The starting design was a 74-residue minibinder against the Vibrio transcription antitermination factor NusB.

Target sequence: MATNKKKLARVVNTHRANLIKLYSLNFEGSATQAIEQITTRAVERAYEQHGPPPPGEVMKAWVIESRAPQWVCRATFDLLIELDWLPNTDIEKAIAARFLLLNDYPISESWKALLGEWLELAKQAQKENSDEYE

Starting design: QRRLSSDESDMEFIRQLARFEFFIAEQRARGVSVREAWAEFLRRFPIDPANLDVFEAVFAAMLAEEEEEEEEEQ

Predicted starting complex, target first:
Amino acid sequence: MATNKKKLARVVNTHRANLIKLYSLNFEGSATQAIEQITTRAVERAYEQHGPPPPGEVMKAWVIESRAPQWVCRATFDLLIELDWLPNTDIEKAIAARFLLLNDYPISESWKALLGEWLELAKQAQKENSDEYE
Amino acid sequence: QRRLSSDESDMEFIRQLARFEFFIAEQRARGVSVREAWAEFLRRFPIDPANLDVFEAVFAAMLAEEEEEEEEEQ
């Protein structure tokens, strides 16, 4: 069980589009609508400079290639929080822990309690693989 | 009754791939092999034949990761 969670934390490190995947499961709309929301939020938060949203098929390409720009990941996480999303499953907790750690995102006491051991597992996975993408 | 555009079809593909990947990951966290989890996924969830090649490629990558992890444990 603990060994299997450690493996899960390592797998999350190699997949760079997990937040987009989570958002797709929680957002009702088309790929174009999703990427417009992500872009609008990124501009509002100054994660990205002004520019038109990428076309919706870019979202599919990010997911297939398992890589997305940092500004996309940051904006997508903010949108998930605005939807009142909370990680529920082990994979979702692993993804959230990885994101918060990688981005030095402030972690509230409620999120620390929610993520529990997943924060330490993410730290261990990060030390073991310094070549991960993001 | 609503017709799916290619943009809506792309989003549904993204959702299906996400469900697939997260299902496999949850099974692995419970000690189920990638191959067993793949078989169970196919039993429960239809895959659009047009997308099967992509799902098979992702499955193959997960198998390779599993084999690499097993070698590291030895």

All structures and outcomes described here came from computer prediction, not from measurement.

The binder lay with helix 1 along the target. At one end, Asp7 hydrogen-bonded to the target's Ser30, Ala31 and Thr32, and Asp10 formed a salt bridge with its Lys60. In the middle, Met11, Phe13 and Ile14 packed on a target surface including Met59, Val63 and Ile64, while Arg15 hydrogen-bonded to the target backbone. Further along, Glu21 paired with target Lys21, Phe22 lay against a largely hydrophobic patch, and Glu26 reached target residues 89–91. This design was the first reference, meaning the best design so far, on which each variant was built and against which it was judged.

## Variant 1

Asp10→Tyr/Glu26→Gln/Ala29→Pro behaved in the prediction as a severely compromised binder. Tyr10 gained a hydrogen bond to target Glu57 but gave up the salt bridge with Lys60. Gln26 and Pro29 made no steady contact, and the binder's Phe22 came off target Lys21, Ile91 and Ile95. Proline may also have strained the helix, but the substitutions' effects could not be separated.

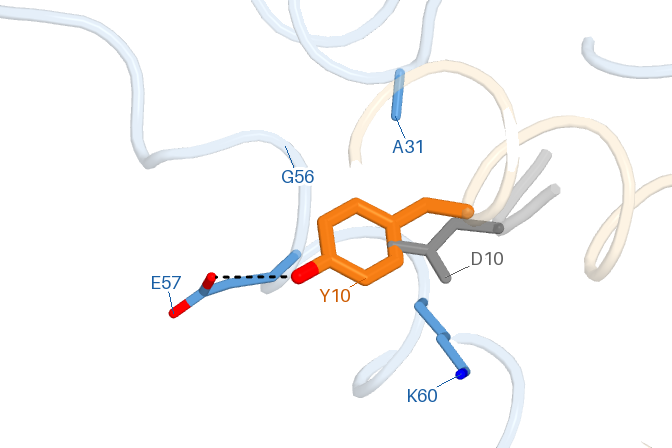
Asp10→Tyr near target Gly56, Glu57 and Lys60, with the old side chain in gray, the new one in orange and target residues in blue. Here and below, any dashes link polar atoms that lie close in one sampled model; the text goes by what most predictions agree on, which may be fewer bonds.

## Variant 2

The Glu72→Ser variant and the reference were predicted to bind about equally. Neither side chain at this helix 3 position touched the target steadily, which probably explains the tolerance.

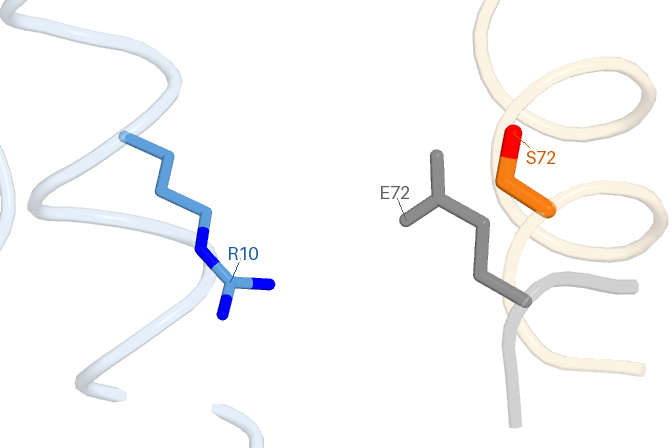
Glu72→Ser, shown with target Arg10.

## Variant 3

For Asp7→Asn, the computed effect on binding was essentially null. Asn7 lost the contacts with target Ser30 but still hydrogen-bonded to Ala31 and Thr32. This suggested that hydrogen bonding mattered more here than the negative charge.

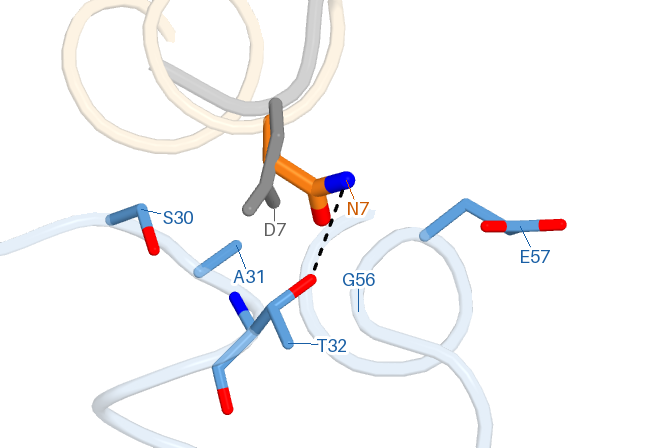
Asp7→Asn beside target Ser30, Ala31 and Thr32.

## Variant 4

Asp10→Asn/Phe13→Ile/Ile14→Arg yielded a binder predicted to grip the target far less firmly. It could not be placed with confidence, so its contacts were unknown. All the replaced residues had touched target Lys60. Removing that lysine's acidic partner while putting a positive arginine into a packed site may have been responsible.

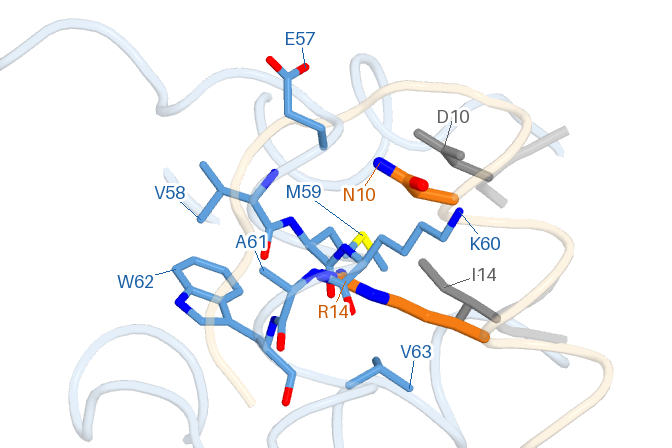
Ile14→Arg and Asp10→Asn, laid onto the earlier design's pose, near target Met59, Lys60 and Val63.

## Variant 5

As for Glu69→Asp, the modelled binder ended up binding about as well as before. Glu69 had only grazed target Lys7, and the shorter aspartate made no steady contact, so little seemed to be at stake.

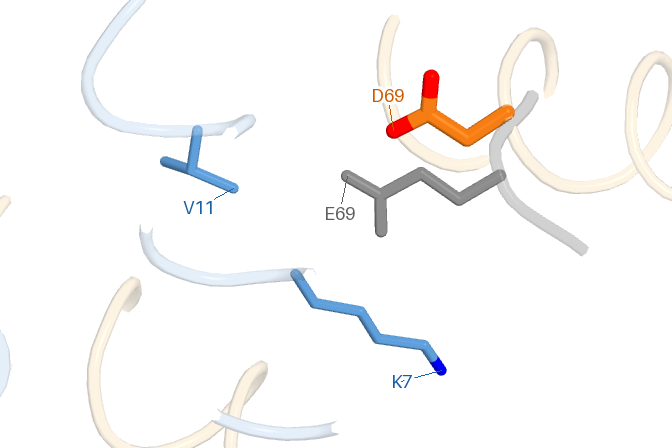
Glu69→Asp with target Lys7 and Val11.

## Variant 6

Once Met11→His/Arg15→Phe/Glu21→Gln was made, the predicted interaction was badly undermined. His11 found hydrogen bonds to the target backbone but lost methionine's packing on Ala31 and Met59. Phe15 still touched target Leu25, but its ring could not replace arginine's hydrogen bonds to the backbone of Ser24, Phe27 and Gly29. Gln21 traded the salt bridge with target Lys21 for hydrogen bonding. The binder also shifted, drawing Phe22 off target Ile91 and Ile95, and no one substitution could be singled out.

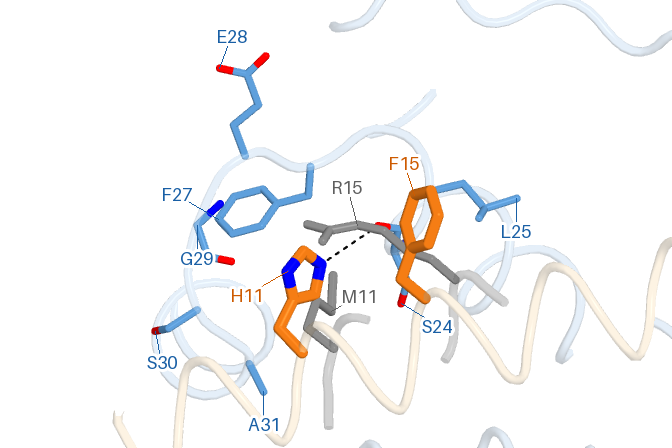
Met11→His and Arg15→Phe beside target residues including Ser24, Leu25, Phe27 and Gly29.

## Variant 7

Ile14→Met/Arg15→His/Leu17→Gln behaved as a much poorer binder in the model. Met14 kept most of isoleucine's packing and Gln17 settled against target Val63, although the binder's Met11 left target Met59. The shorter His15 still bonded to the backbone of target Ser24 but no longer to Phe27 or Gly29. Losing arginine's reach was a plausible cause, as in variant 6, though neither variant isolated it.

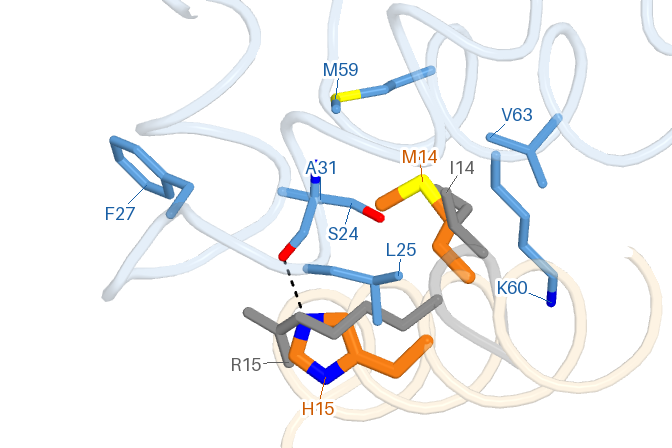
Ile14→Met and Arg15→His among target Ser24, Leu25, Phe27, Met59 and Val63.

## Variant 8

With Phe22→His, the variant was predicted to bind more weakly than the reference. Phe22 had packed on target Lys21, Leu22, Leu25, Ile91 and Ile95, whereas His22 held no steady contact. A smaller, polar ring probably suited this greasy patch poorly, and new packing by the binder's Met11, Ile14 and Val54 did not compensate.

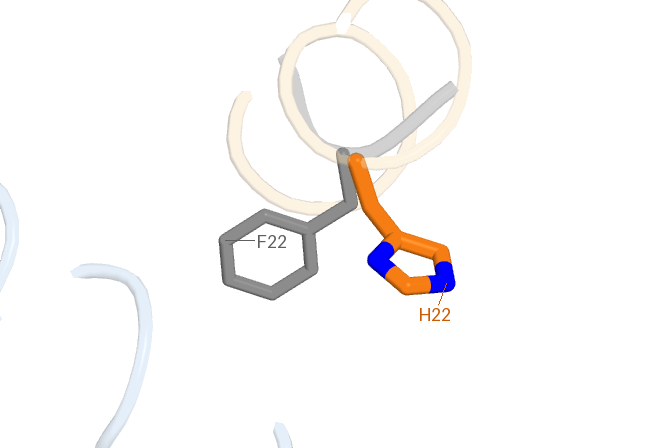
Phe22→His, with the old binder laid onto the new pose and no target residue near enough to draw.

## Variant 9

The predicted effect of Glu26→Asn on binding was strongly unfavorable. Glu26 had hydrogen-bonded to target Thr89 and the backbone of Asp90 and Ile91, despite the like charge on Asp90. Asn26 lost all of this, and the binder's Phe22 lifted off target Lys21, Ile91 and Ile95. Glutamate therefore seemed to hold this end of the helix in place.

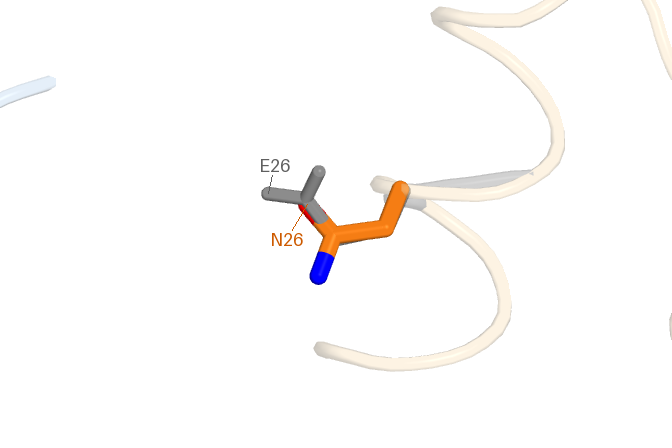
Glu26→Asn, with the old binder overlaid on the new pose and no target residue within drawing range.

## Variant 10

Ile14→Asn/Glu26→Tyr/Glu69→Gln gave a binder expected to hold the target much less firmly. The prediction found no reliable placement, so there were no new contacts to compare. The variant put a polar amide at a packing position and removed Glu26, either of which could have been costly. Position 69, at the margin, was a less likely cause.

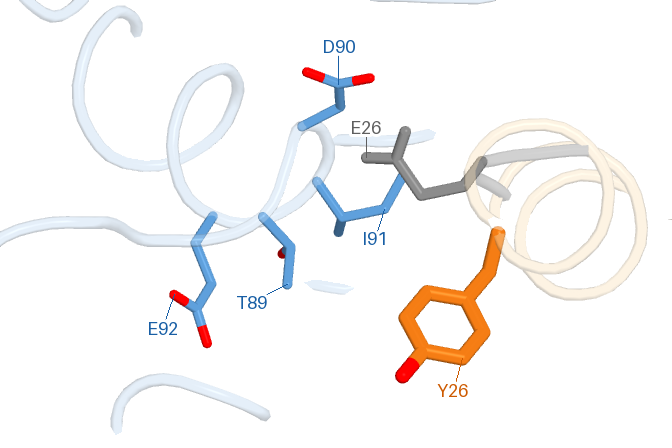
Glu26→Tyr with target Thr89, Asp90, Ile91 and Glu92.

## Variant 11

In the case of Phe22→Tyr, the binder ended up with worse predicted binding. Tyr22 stayed on target Leu22 and Leu25 and hydrogen-bonded to Glu92, but left Lys21, Ile91 and Ile95. The added hydroxyl apparently favored a polar partner at the expense of more useful hydrophobic packing.

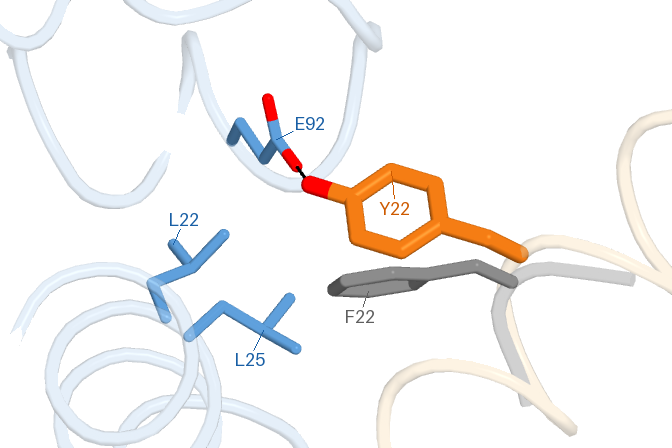
Phe22→Tyr near target Leu22, Leu25 and Glu92, with the old binder laid onto the new pose.

## Variant 12

With Arg19→Ile/Glu26→Gln/Glu72→Asn in place, the modelled interaction was weakened. Ile19 packed on target Leu25 as arginine had, and position 72 stayed out of contact. Gln26 lost glutamate's contacts, and the binder's Phe22 came off target Lys21, Leu22 and Leu25. Glutamine is as long as glutamate, so this hinted that the carboxylate itself mattered, although Gln26 was never tried alone.

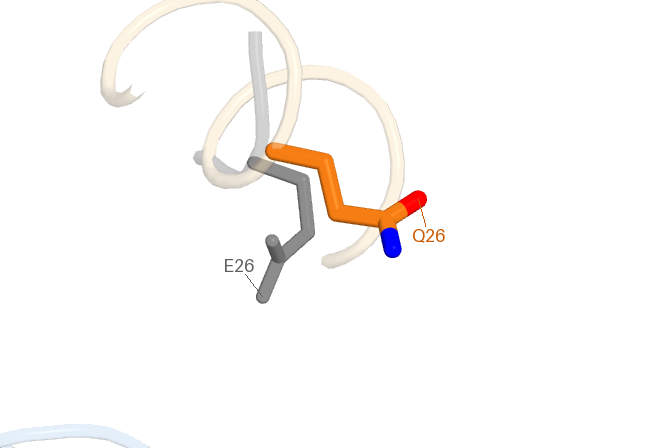
Glu26→Gln, with the old binder placed on the new pose and no target residue close enough to show.

## Variant 13

Ala61→Lys behaved in the prediction as an improved binder and became the reference. Neither residue at this helix 3 position touched the target steadily, so direct contacts did not explain the gain. Elsewhere, the binder's Leu17 gained packing on target Ile64, Ala29 formed a backbone hydrogen bond with target Asn4, and Glu26 was no longer close to the like-charged target Asp90. The effect may have been indirect.

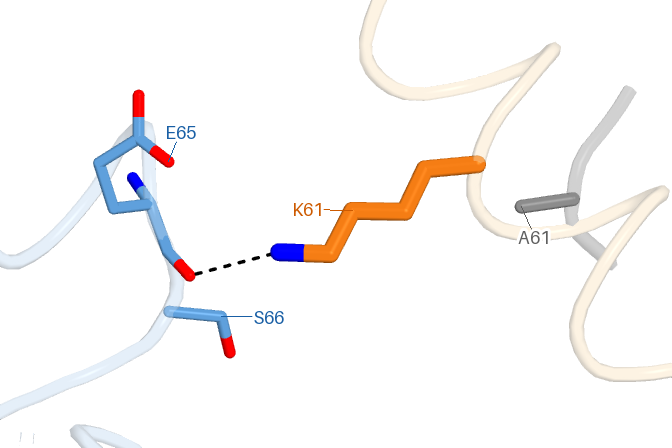
Ala61→Lys with target Glu65 and Ser66.

## Variant 14

Set against the new reference, Ile14→Val was predicted to bind about the same and was not kept. Valine, also branched and hydrophobic but one carbon smaller, preserved the packing on target Met59, Lys60 and Val63.

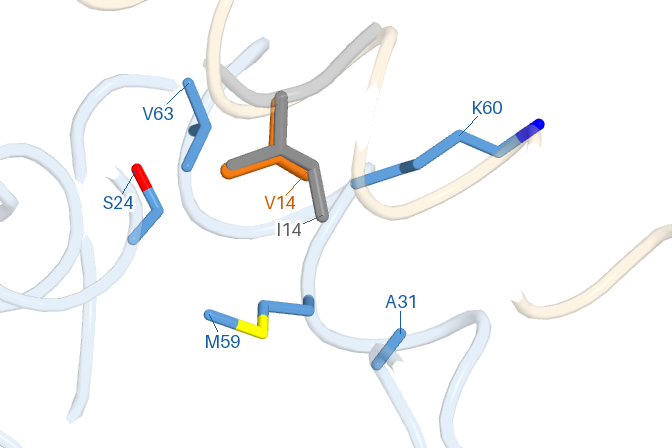
Ile14→Val against target Met59, Lys60 and Val63.

## Variant 15

Phe22→Val had an unfavorable computed effect on binding. Val22 made no steady contact and the binder shifted, with Arg15 losing its packing on target Leu25, Leu17 on Ile64 and Glu26 on Ile91. Together with the histidine and tyrosine results, this suggested that the patch needed a side chain that was both large and nonpolar.

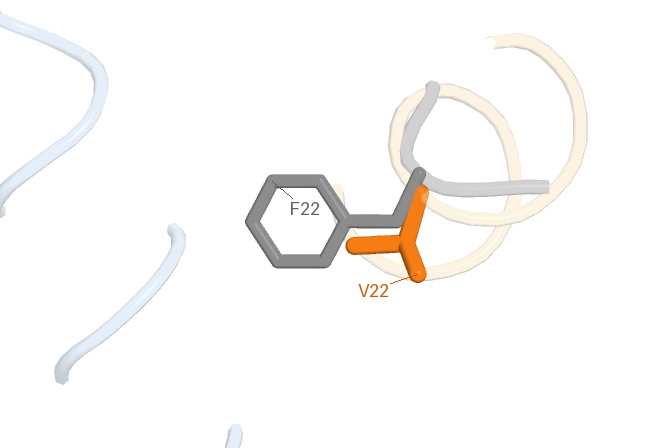
Phe22→Val, with the old binder superposed on the new pose and no target residue near enough to appear.

## Variant 16

Ile14→Val/Ala18→Ser/Glu21→Asp yielded a binder predicted to grip the target more firmly, and it became the reference, with Lys61 carried forward. Ser18 kept alanine's packing on target Lys21 and Leu25 and added a hydrogen bond to Ser24. Asp21 kept the salt bridge with target Lys21 and also packed against it. Val14 stayed on target Met59 and Lys60 but left Val63. Since Val14 alone had been neutral, the gain probably involved Ser18, Asp21 or both.

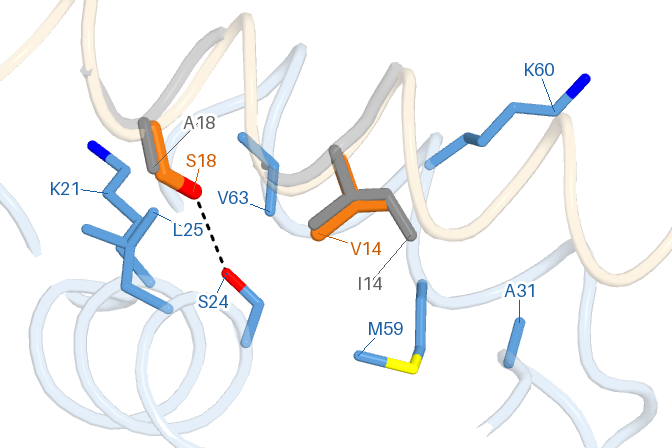
Ile14→Val and Ala18→Ser with target Lys21, Ser24, Leu25, Met59 and Lys60.

## Variant 17

As for Asp10→Trp, the binder ended up binding far worse in the model. Trp10 packed on target Glu57 and Lys60 but could not form the salt bridge. The binder's Phe13 also lost target Ile64, and Phe22 lost Ile91 and Ile95. Every replacement tried at position 10 removed the negative charge, which pointed to the pairing with Lys60 as important, though tryptophan's bulk may have added to the cost.

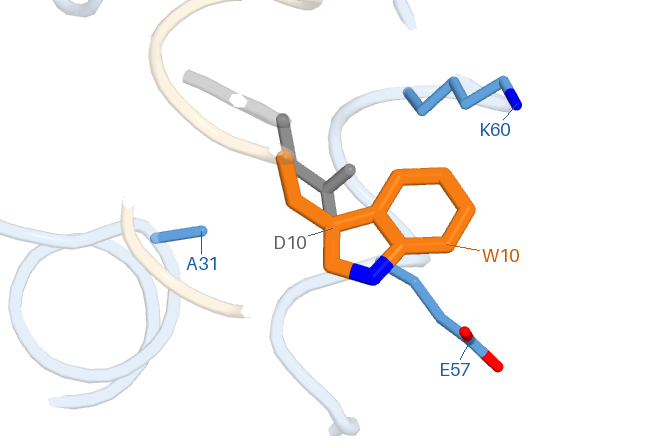
Asp10→Trp near target Ala31, Glu57 and Lys60.

## Variant 18

After Ser5→Thr, the predicted interaction was preserved as in the reference. This was a conservative substitution in a binder loop, and neither residue made steady contact with the target.

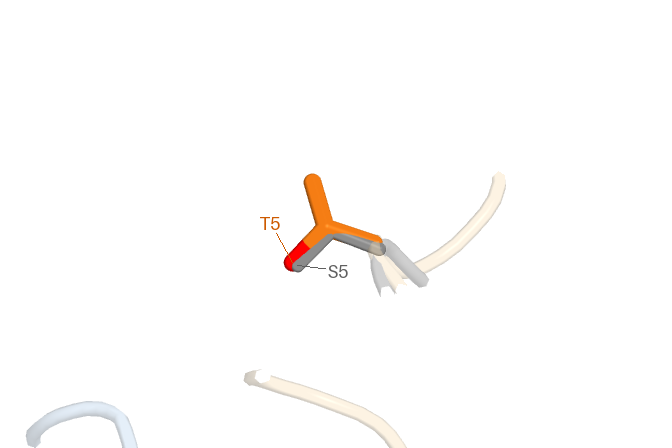
Ser5→Thr, with no target residue close enough to be drawn.

## Variant 19

Arg30→Gln behaved as a binder roughly equivalent to the reference in the prediction. Arg30 had packed on target Thr3, whereas Gln30 only brushed Met1, Ala2 and Thr3. This contact at the start of the target chain appeared to contribute little.

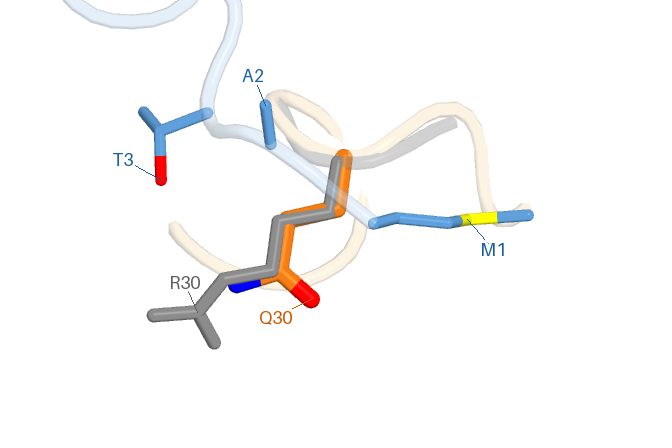
Arg30→Gln beside target Met1, Ala2 and Thr3.

## The final design

The best design overall was variant 16, which differed from the start by Ile14→Val/Ala18→Ser/Glu21→Asp/Ala61→Lys. It was predicted to bind better than the starting design, and its interface was modelled with confidence.

Final sequence: QRRLSSDESDMEFVRQLSRFDFFIAEQRARGVSVREAWAEFLRRFPIDPANLDVFEAVFAKMLAEEEEEEEEEQ

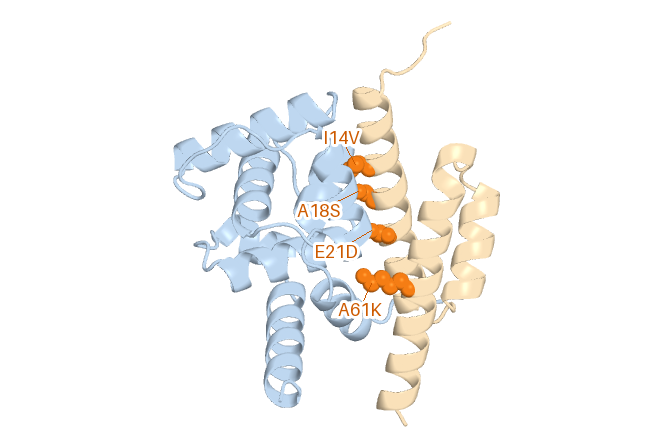
The whole final complex, with the target in pale blue, the binder in pale orange and side chains that differ from the start as orange spheres.

## What the target wants

The predictions favored a binder with helix 1 held along its length, and single substitutions gave the clearest evidence for Asp10, Phe22 and Glu26. Position 10 favored an acid facing target Lys60, and position 22 a large nonpolar ring on the patch formed by target Leu22, Leu25, Ile91 and Ile95. Position 26 favored glutamate beside target Ile91, although only packing remained there in the final model, leaving the reason uncertain.

Evidence from combined substitutions supported keeping Met11 and Phe13 for packing and Arg15 for hydrogen bonds to the target backbone. Position 14 accepted either isoleucine or valine. A small hydroxyl at 18 near target Ser24 and a short acid at 21 against target Lys21 were favored as part of one combination, and Lys61 helped without steady contact. Position 7 accepted Asp or Asn, and positions 5, 30, 69 and 72 tolerated the single substitutions tried.

The predictions argued against removing the acids at 10 and 26 and against making position 22 smaller or more polar. With less certainty, they also disfavored replacing Arg15 or putting a polar or charged residue at 14. New hydrogen bonds did not rescue the variants that gave up the Lys60 salt bridge or the packing of Phe22.